# Editing a nanobody against a spherulation-specific family 4 protein

The target is a spherulation-specific family 4 protein from Dothideomycetes, possibly a single domain of it: MSILLPLYIYPWAGAWDPLYWVAANNPTLNFSVIVNPCSGPCINSTPESPYLAEMPKLKNYPNIRTLGYVATNYTNKPIDTIIQEIHTYNNWTQILNDSRVAVDGIFFDETPGPYDWRAHDYLTLATKEVKGSAGLGQRIVVHNPGAIPYIPWNYLDLADITVIFEETFANYIDAPKFNALKTLHTDANTTKDAFALMLHTVPNIPDELLDWTVKQMKGMAGWSFLSSVGVPGEYWHSFSSIFTPFITKYAAAKAN

The starting binder is a 120-residue nanobody: QVQLQESGGGLVQPGGSLRLSCAASGFQGQDFMLYWVRQAPEKGLEWVSTIVGDGSTTYYKDSVKGRFTVSRDNAKNTLYLQMNSLKPEDAAQYYCAAFDPSDDYLISYRGQGTQVTVSS

The two are predicted to dock like this:
Amino acid sequence: MSILLPLYIYPWAGAWDPLYWVAANNPTLNFSVIVNPCSGPCINSTPESPYLAEMPKLKNYPNIRTLGYVATNYTNKPIDTIIQEIHTYNNWTQILNDSRVAVDGIFFDETPGPYDWRAHDYLTLATKEVKGSAGLGQRIVVHNPGAIPYIPWNYLDLADITVIFEETFANYIDAPKFNALKTLHTDANTTKDAFALMLHTVPNIPDELLDWTVKQMKGMAGWSFLSSVGVPGEYWHSFSSIFTPFITKYAAAKAN
Amino acid sequence: QVQLQESGGGLVQPGGSLRLSCAASGFQGQDFMLYWVRQAPEKGLEWVSTIVGDGSTTYYKDSVKGRFTVSRDNAKNTLYLQMNSLKPEDAAQYYCAAFDPSDDYLISYRGQGTQVTVSS
């Protein structure tokens, strides 16, 4: 486990090269990379040609797997629509006759935190669809509620990975929020490998604070990402200035 | 046992100045980084400034660079934030926090905060 990377970067020529470089130079790290052509797979049955040029290159790296982005809008997006988007990703390899364009699972964004039996049924159907889809490689399900699910650990059993924190660096180092993350995998009777942390708005902080931050993230969750971008709507649309330092420190960090 | 107490907030007109103080107790010396965060109503917590343990290096959010100055007095275990040229968007509850990067445990604490209000 290691890096959950929102690759919300349009694949202009060379645009994904920083990812290829870090994957090649860090063979002990695993990368789960989220592709997001159109806040989803787009209307067309296949992705745009820049994605067709770059997605096969991801398969050249045994430590990279891919996730297709699907928004749920807190289950307000009709279930039939998200099932169709899952089918669109699932069908890429057949339509293009190329297994290298496969995604290995689905990243469901904007999933709910509070319990609602209708939301539970919705997410159960979505997970069932992914797990039954032969064209989705490993059939990984990732939920992004962006926060710790409430008692009794709402929806954790419906995903392979849950993003338990998607917030600013300032909120991460606030002791009440930090302490709630520290014990969550024990309290939920699961492993840290089921969790992801995504921090944005990471300021230009002392190097030793960045080292400590990465060490703590590695100890709390199996999957992590940092961005120095603090502009709403843009947090994940570049690697950000902190990308290579983050990967280097993550590879070197010893988790507690 | 770690305690942080912020003070020095108040009401000020745009363009005015305030100096915030944070008295710290319950931890040793200059090994701790100290920082300021703020929270406006119905907004998230926002990092403002950090100063390293010996005071030699300071860090600022871009929107406050040149207007705010963070400093510390390690003999008094006190953190300061001098805020000049205040703007309405600076109005918030300001908190100080402490952090020891050499420890495997988080000791990031914040006090009750001090209110800064900017209005004409």

Residues are numbered sequentially along each chain, not by an antibody scheme. All structures and binding outcomes here are computed predictions, not measurements.

The target site is mostly helical. It offers hydrophobic surface at I173, A175, F178, L209 and W212, a loop from P203 to P206, and charges at D174, K182, E208 and K215. The starting nanobody, our first running best, meets it with all three CDR loops and part of its framework.

## 1. F99L and S108N

Would F99L with S108N hurt the binder's grip? Yes, predicted binding weakens.

In CDR3, F99 rests against target L209 and W212, while S108 hydrogen-bonds to the backbone of target I173. The variant has no reliable pose, and neither edit can be blamed alone.

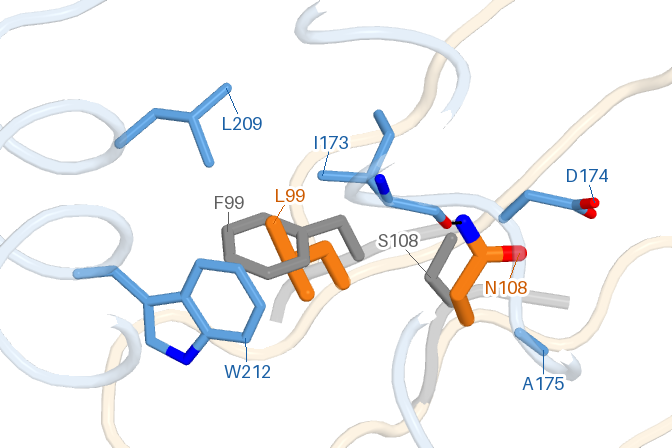
F99L and S108N near target I173, L209 and W212, with old side chains gray, new ones orange and target residues blue. Dashes in these pictures mark polar contacts in a single prediction; the discussion ignores those that don't recur across predictions.

## 2. P101R and Y105H

How would the binder fare carrying P101R and Y105H? Likely worse than the running best.

These CDR3 residues make little contact: P101 grazes target E208 and W212, and Y105 has no lasting partner. With the variant's placement uncertain, the contacts don't explain the drop.

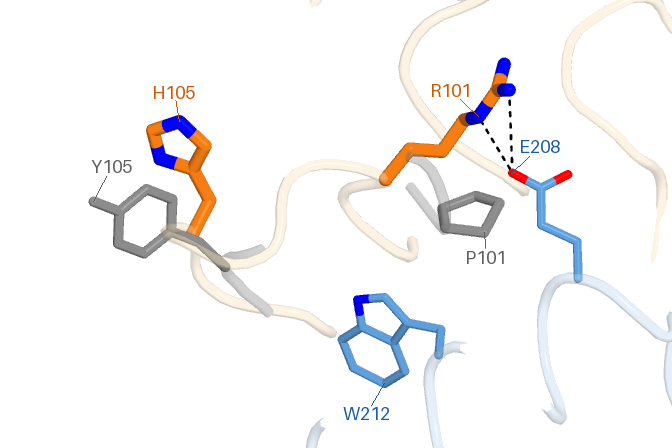
P101R and Y105H, with target E208 and W212.

## 3. F99L and P101L

Would F99L with P101L be a step backward? No, it is a large predicted step forward, and the pair joins the running best.

L99 keeps target W212 but gives up L209, while L101 lies against E208, L209 and W212. Elsewhere, binder L45, W47 and D104 pick up target A170, I205 and N256, respectively. Leucine plausibly covers the hydrophobic patch better than proline, though the gain belongs to both edits together.

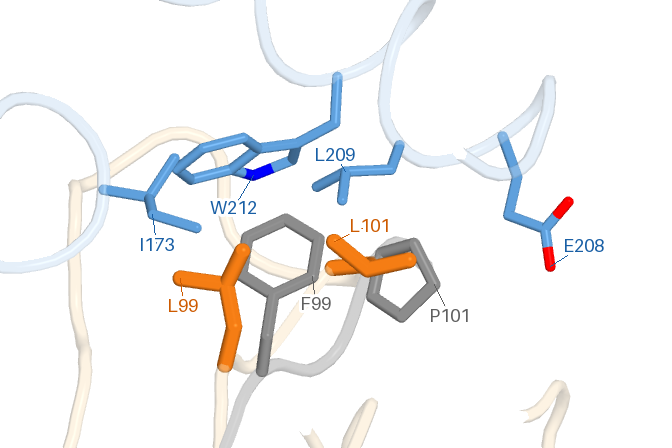
F99L and P101L beside target I173, E208, L209 and W212.

## 4. D54R

Is D54R a good idea or a bad one? A bad one: predicted binding drops.

Neither side chain at this CDR2 position holds a target contact. Binder L101 gains a backbone hydrogen bond to target W212, and binder D104 loses its packing on target N256, but that trade offers no clear explanation.

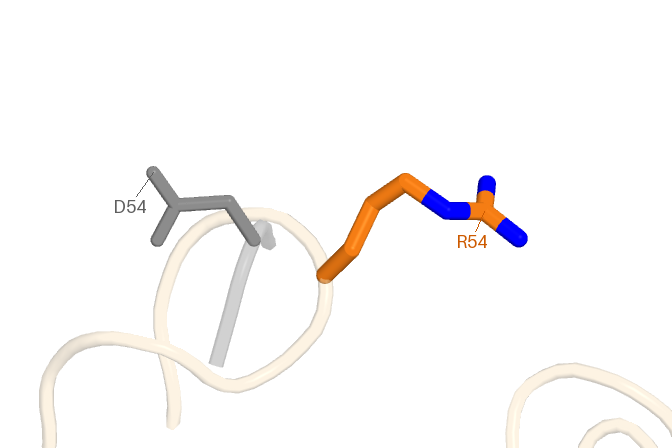
D54R, with no target residue close enough to draw.

## 5. Y59F

Does Y59F disrupt association with the target? Yes, the predicted disruption is severe.

Y59 in CDR2 lies along target N204, I205 and P206. Phenylalanine keeps the ring and removes only the hydroxyl, yet no dependable pose emerges. The hydroxyl seems to matter, although no hydrogen bond to the target shows why.

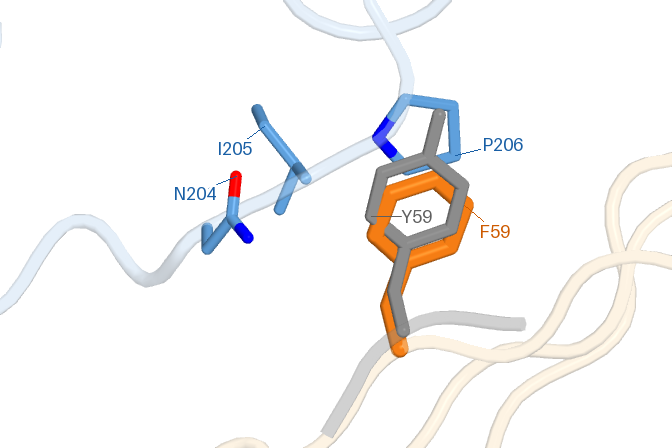
Y59F beside target N204, I205 and P206.

## 6. M33L and L106R

Do M33L and L106R favor binding or disfavor it? They are predicted to disfavor it.

In CDR1, L33 retains target P206 and L209 but loses E208. In CDR3, L106 touches target A175 and W212 and makes a backbone hydrogen bond to N179, whereas R106 only brushes F178. Binder D104 also loses its hydrogen bond to target N256. Arginine may suit this nonpolar surface poorly, but this step cannot separate the edits.

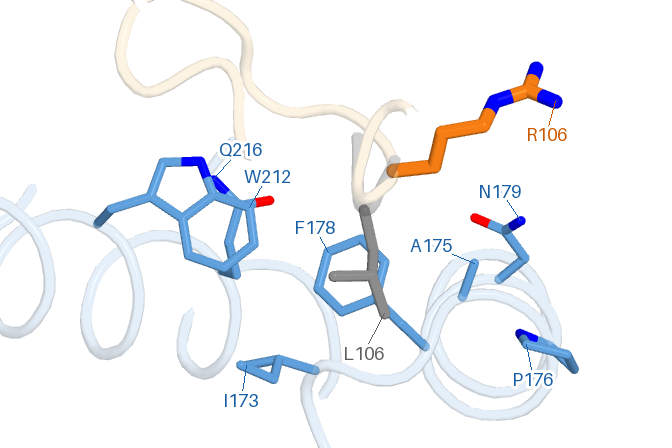
L106R among target residues including A175, F178, N179 and W212.

## 7. L101D

Would L101D loosen the binder's hold? Yes, modelled binding falls sharply.

L101 sits against target E208, L209 and W212, and the aspartate variant cannot be placed with confidence. A short, negative side chain probably covers the hydrophobic pair poorly while repelling E208.

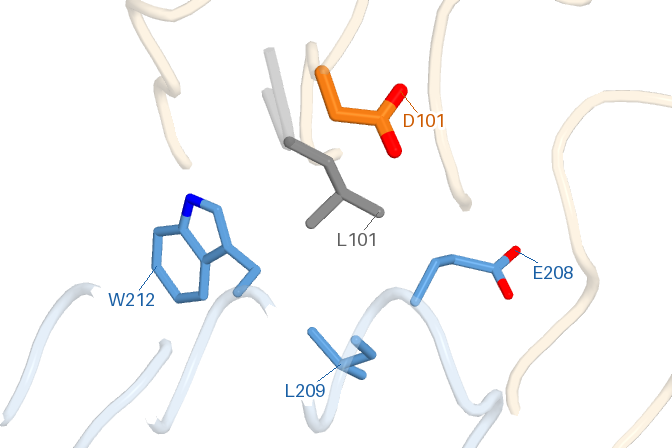
L101D laid onto the earlier design's pose, with target E208, L209 and W212.

## 8. Y105K

Were the binder to carry Y105K, how would it compare? It is expected to trail the running best.

Y105 now leans on target N179, while lysine only skims N179 and K182. Binder I107 gains target W212, but binder L106 loses both A175 and W212. Lost packing, and perhaps a positive charge near K182, could account for the decline.

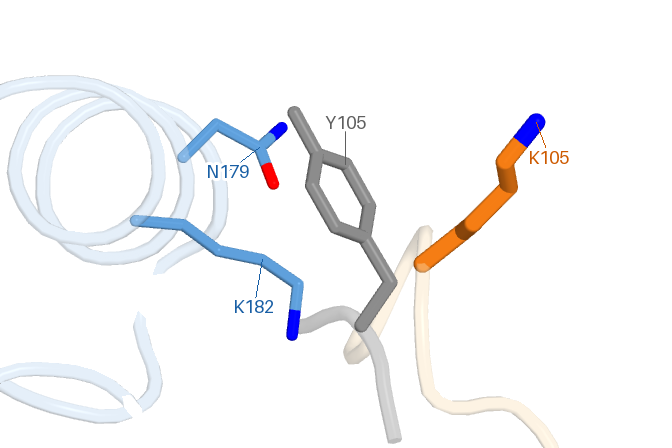
Y105K near target N179 and K182.

## 9. L101F and D104R

Would L101F with D104R set the binder back? Yes, predicted binding gets much worse.

D104 in CDR3 forms a salt bridge with target K215 and hydrogen bonds with K182 and N256. Arginine reverses that charge, while phenylalanine adds bulk where L101 meets target E208, L209 and W212. Either could be responsible, and there is no trustworthy pose to inspect.

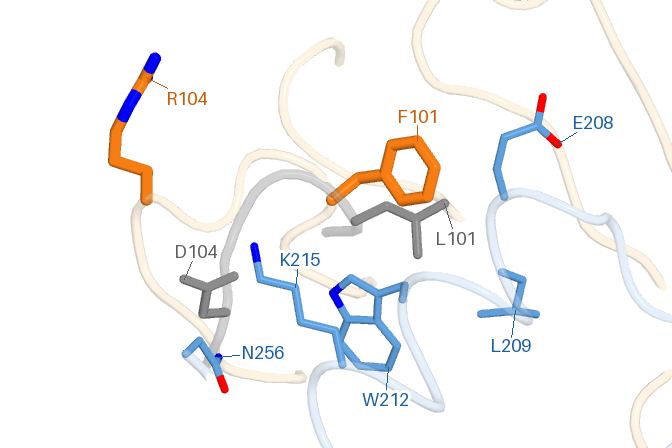
L101F and D104R, with target E208, L209, W212, K215 and N256.

## 10. I107P

What about I107P: good idea or bad? Good: predicted affinity rises, and this becomes the running best.

I107 in CDR3 has no stable partner, but proline settles against target A175 and F178. Binder Y105 and S108 gain backbone hydrogen bonds to target K182 and I173, respectively. Binder D104 gains packing on target K215 while losing hydrogen bonds to K182 and N256, and binder L106 lets go of target A175. Proline restricts the backbone, so it may hold the loop in a shape that suits this surface.

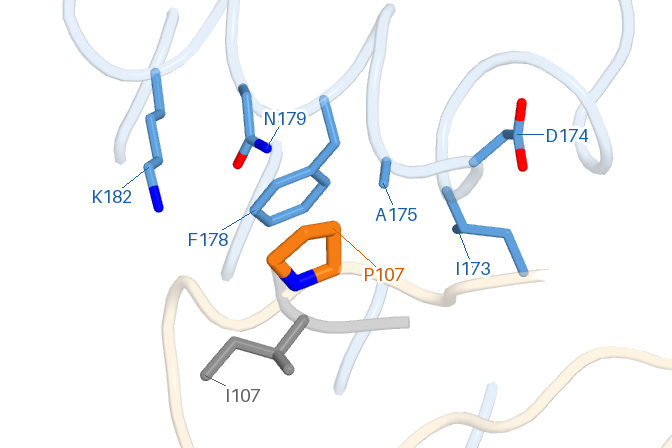
I107P among target residues including I173, A175, F178 and K182.

## 11. P107L

Does P107L interfere with association? Yes, the computed loss is large.

Leucine fails to keep proline's contacts with target A175 and F178, and the recent gains at binder D104, Y105 and S108 disappear. Binder L106 picks up target F178 and W212 without making up the difference. Since isoleucine and leucine both trail proline, loop shape probably matters more here than hydrophobicity.

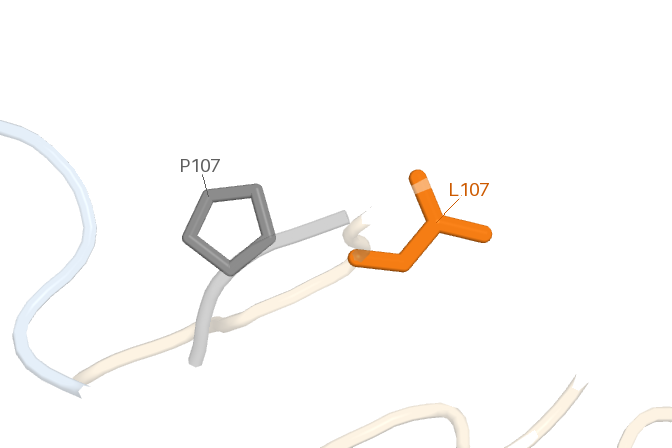
P107L, with the old binder laid onto the new pose and no target residue near enough to draw.

## 12. D31S

Does D31S help binding or hinder it? The prediction is that it hinders it.

Neither aspartate nor serine at this CDR1 position touches the target consistently, so the contacts leave the result unexplained.

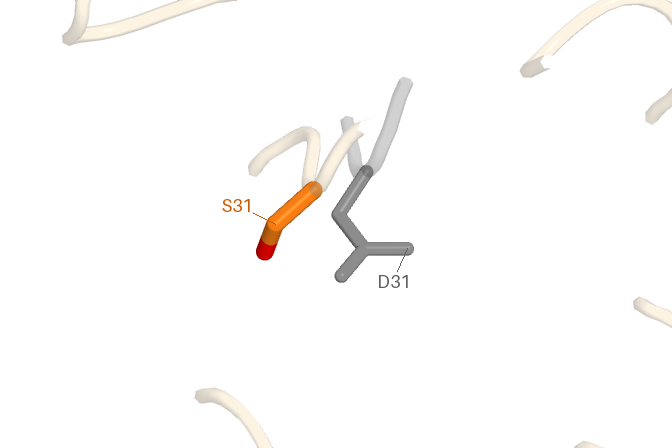
D31S, with no target residue within drawing range.

## 13. L106Y and P107E

Would L106Y with P107E hurt the binder's grip? Yes, it is predicted to weaken greatly.

L106 only brushes target F178 and W212 at this point, while P107 rests on A175 and F178. The variant finds no convincing pose. Trading proline for a flexible, charged residue is a plausible cause, though the larger tyrosine may contribute.

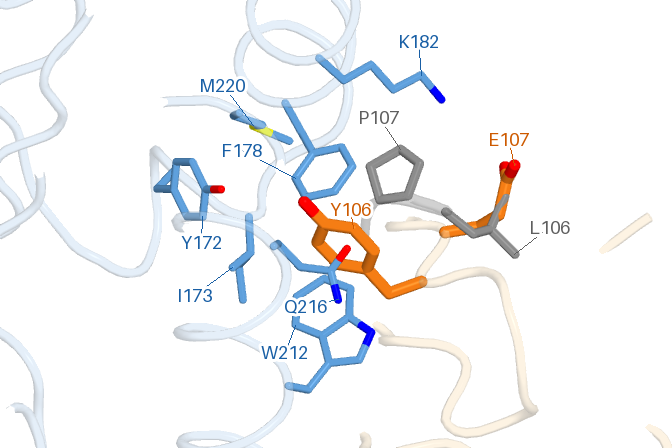
L106Y and P107E laid onto the earlier design's pose, near target residues including I173, F178, K182 and W212.

## 14. M33L

How would the binder fare with M33L alone? Likely on par with the running best, which keeps its methionine.

Both side chains meet target L209, and leucine adds P206 with no clear benefit. This hints that L106R drove the loss in step 6, although that design lacked P107.

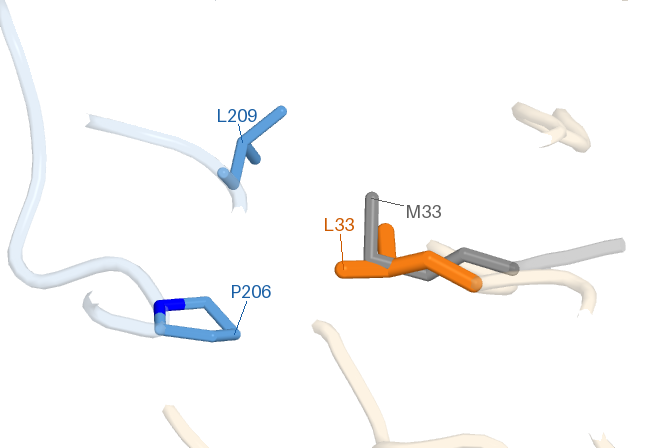
M33L beside target P206 and L209.

## What this target wants

The best design carries F99L, P101L and I107P: QVQLQESGGGLVQPGGSLRLSCAASGFQGQDFMLYWVRQAPEKGLEWVSTIVGDGSTTYYKDSVKGRFTVSRDNAKNTLYLQMNSLKPEDAAQYYCAALDLSDDYLPSYRGQGTQVTVSS

It is predicted to bind far better than the start, with moderate confidence in the modelled interface.

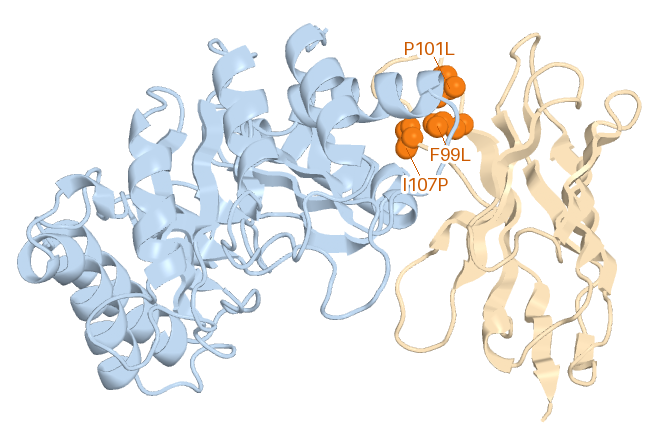
The final complex, with the target pale blue, the binder pale orange and side chains that differ from the start as orange spheres.

The predictions favor a CDR3 that covers two hydrophobic patches. Leucines at binder positions 99 and 101 together cover target L209 and W212, while proline at 107 fits target A175 and F178. Binder position 59 prefers tyrosine to phenylalanine along target N204 to P206, and position 33 accepts methionine or leucine.

Around that packing, the favored design pairs binder D104 with target K215 and binder R110 with target D174, and keeps backbone hydrogen bonds from binder Y105 and S108.

The predictions argue against aspartate at binder position 101, lysine at 105 and replacing P107. On weaker evidence from paired edits, they also discourage arginine at 101, 104 or 106. Even binder D31 and D54 deserve caution, since editing them lowers predicted binding despite their lack of steady contacts.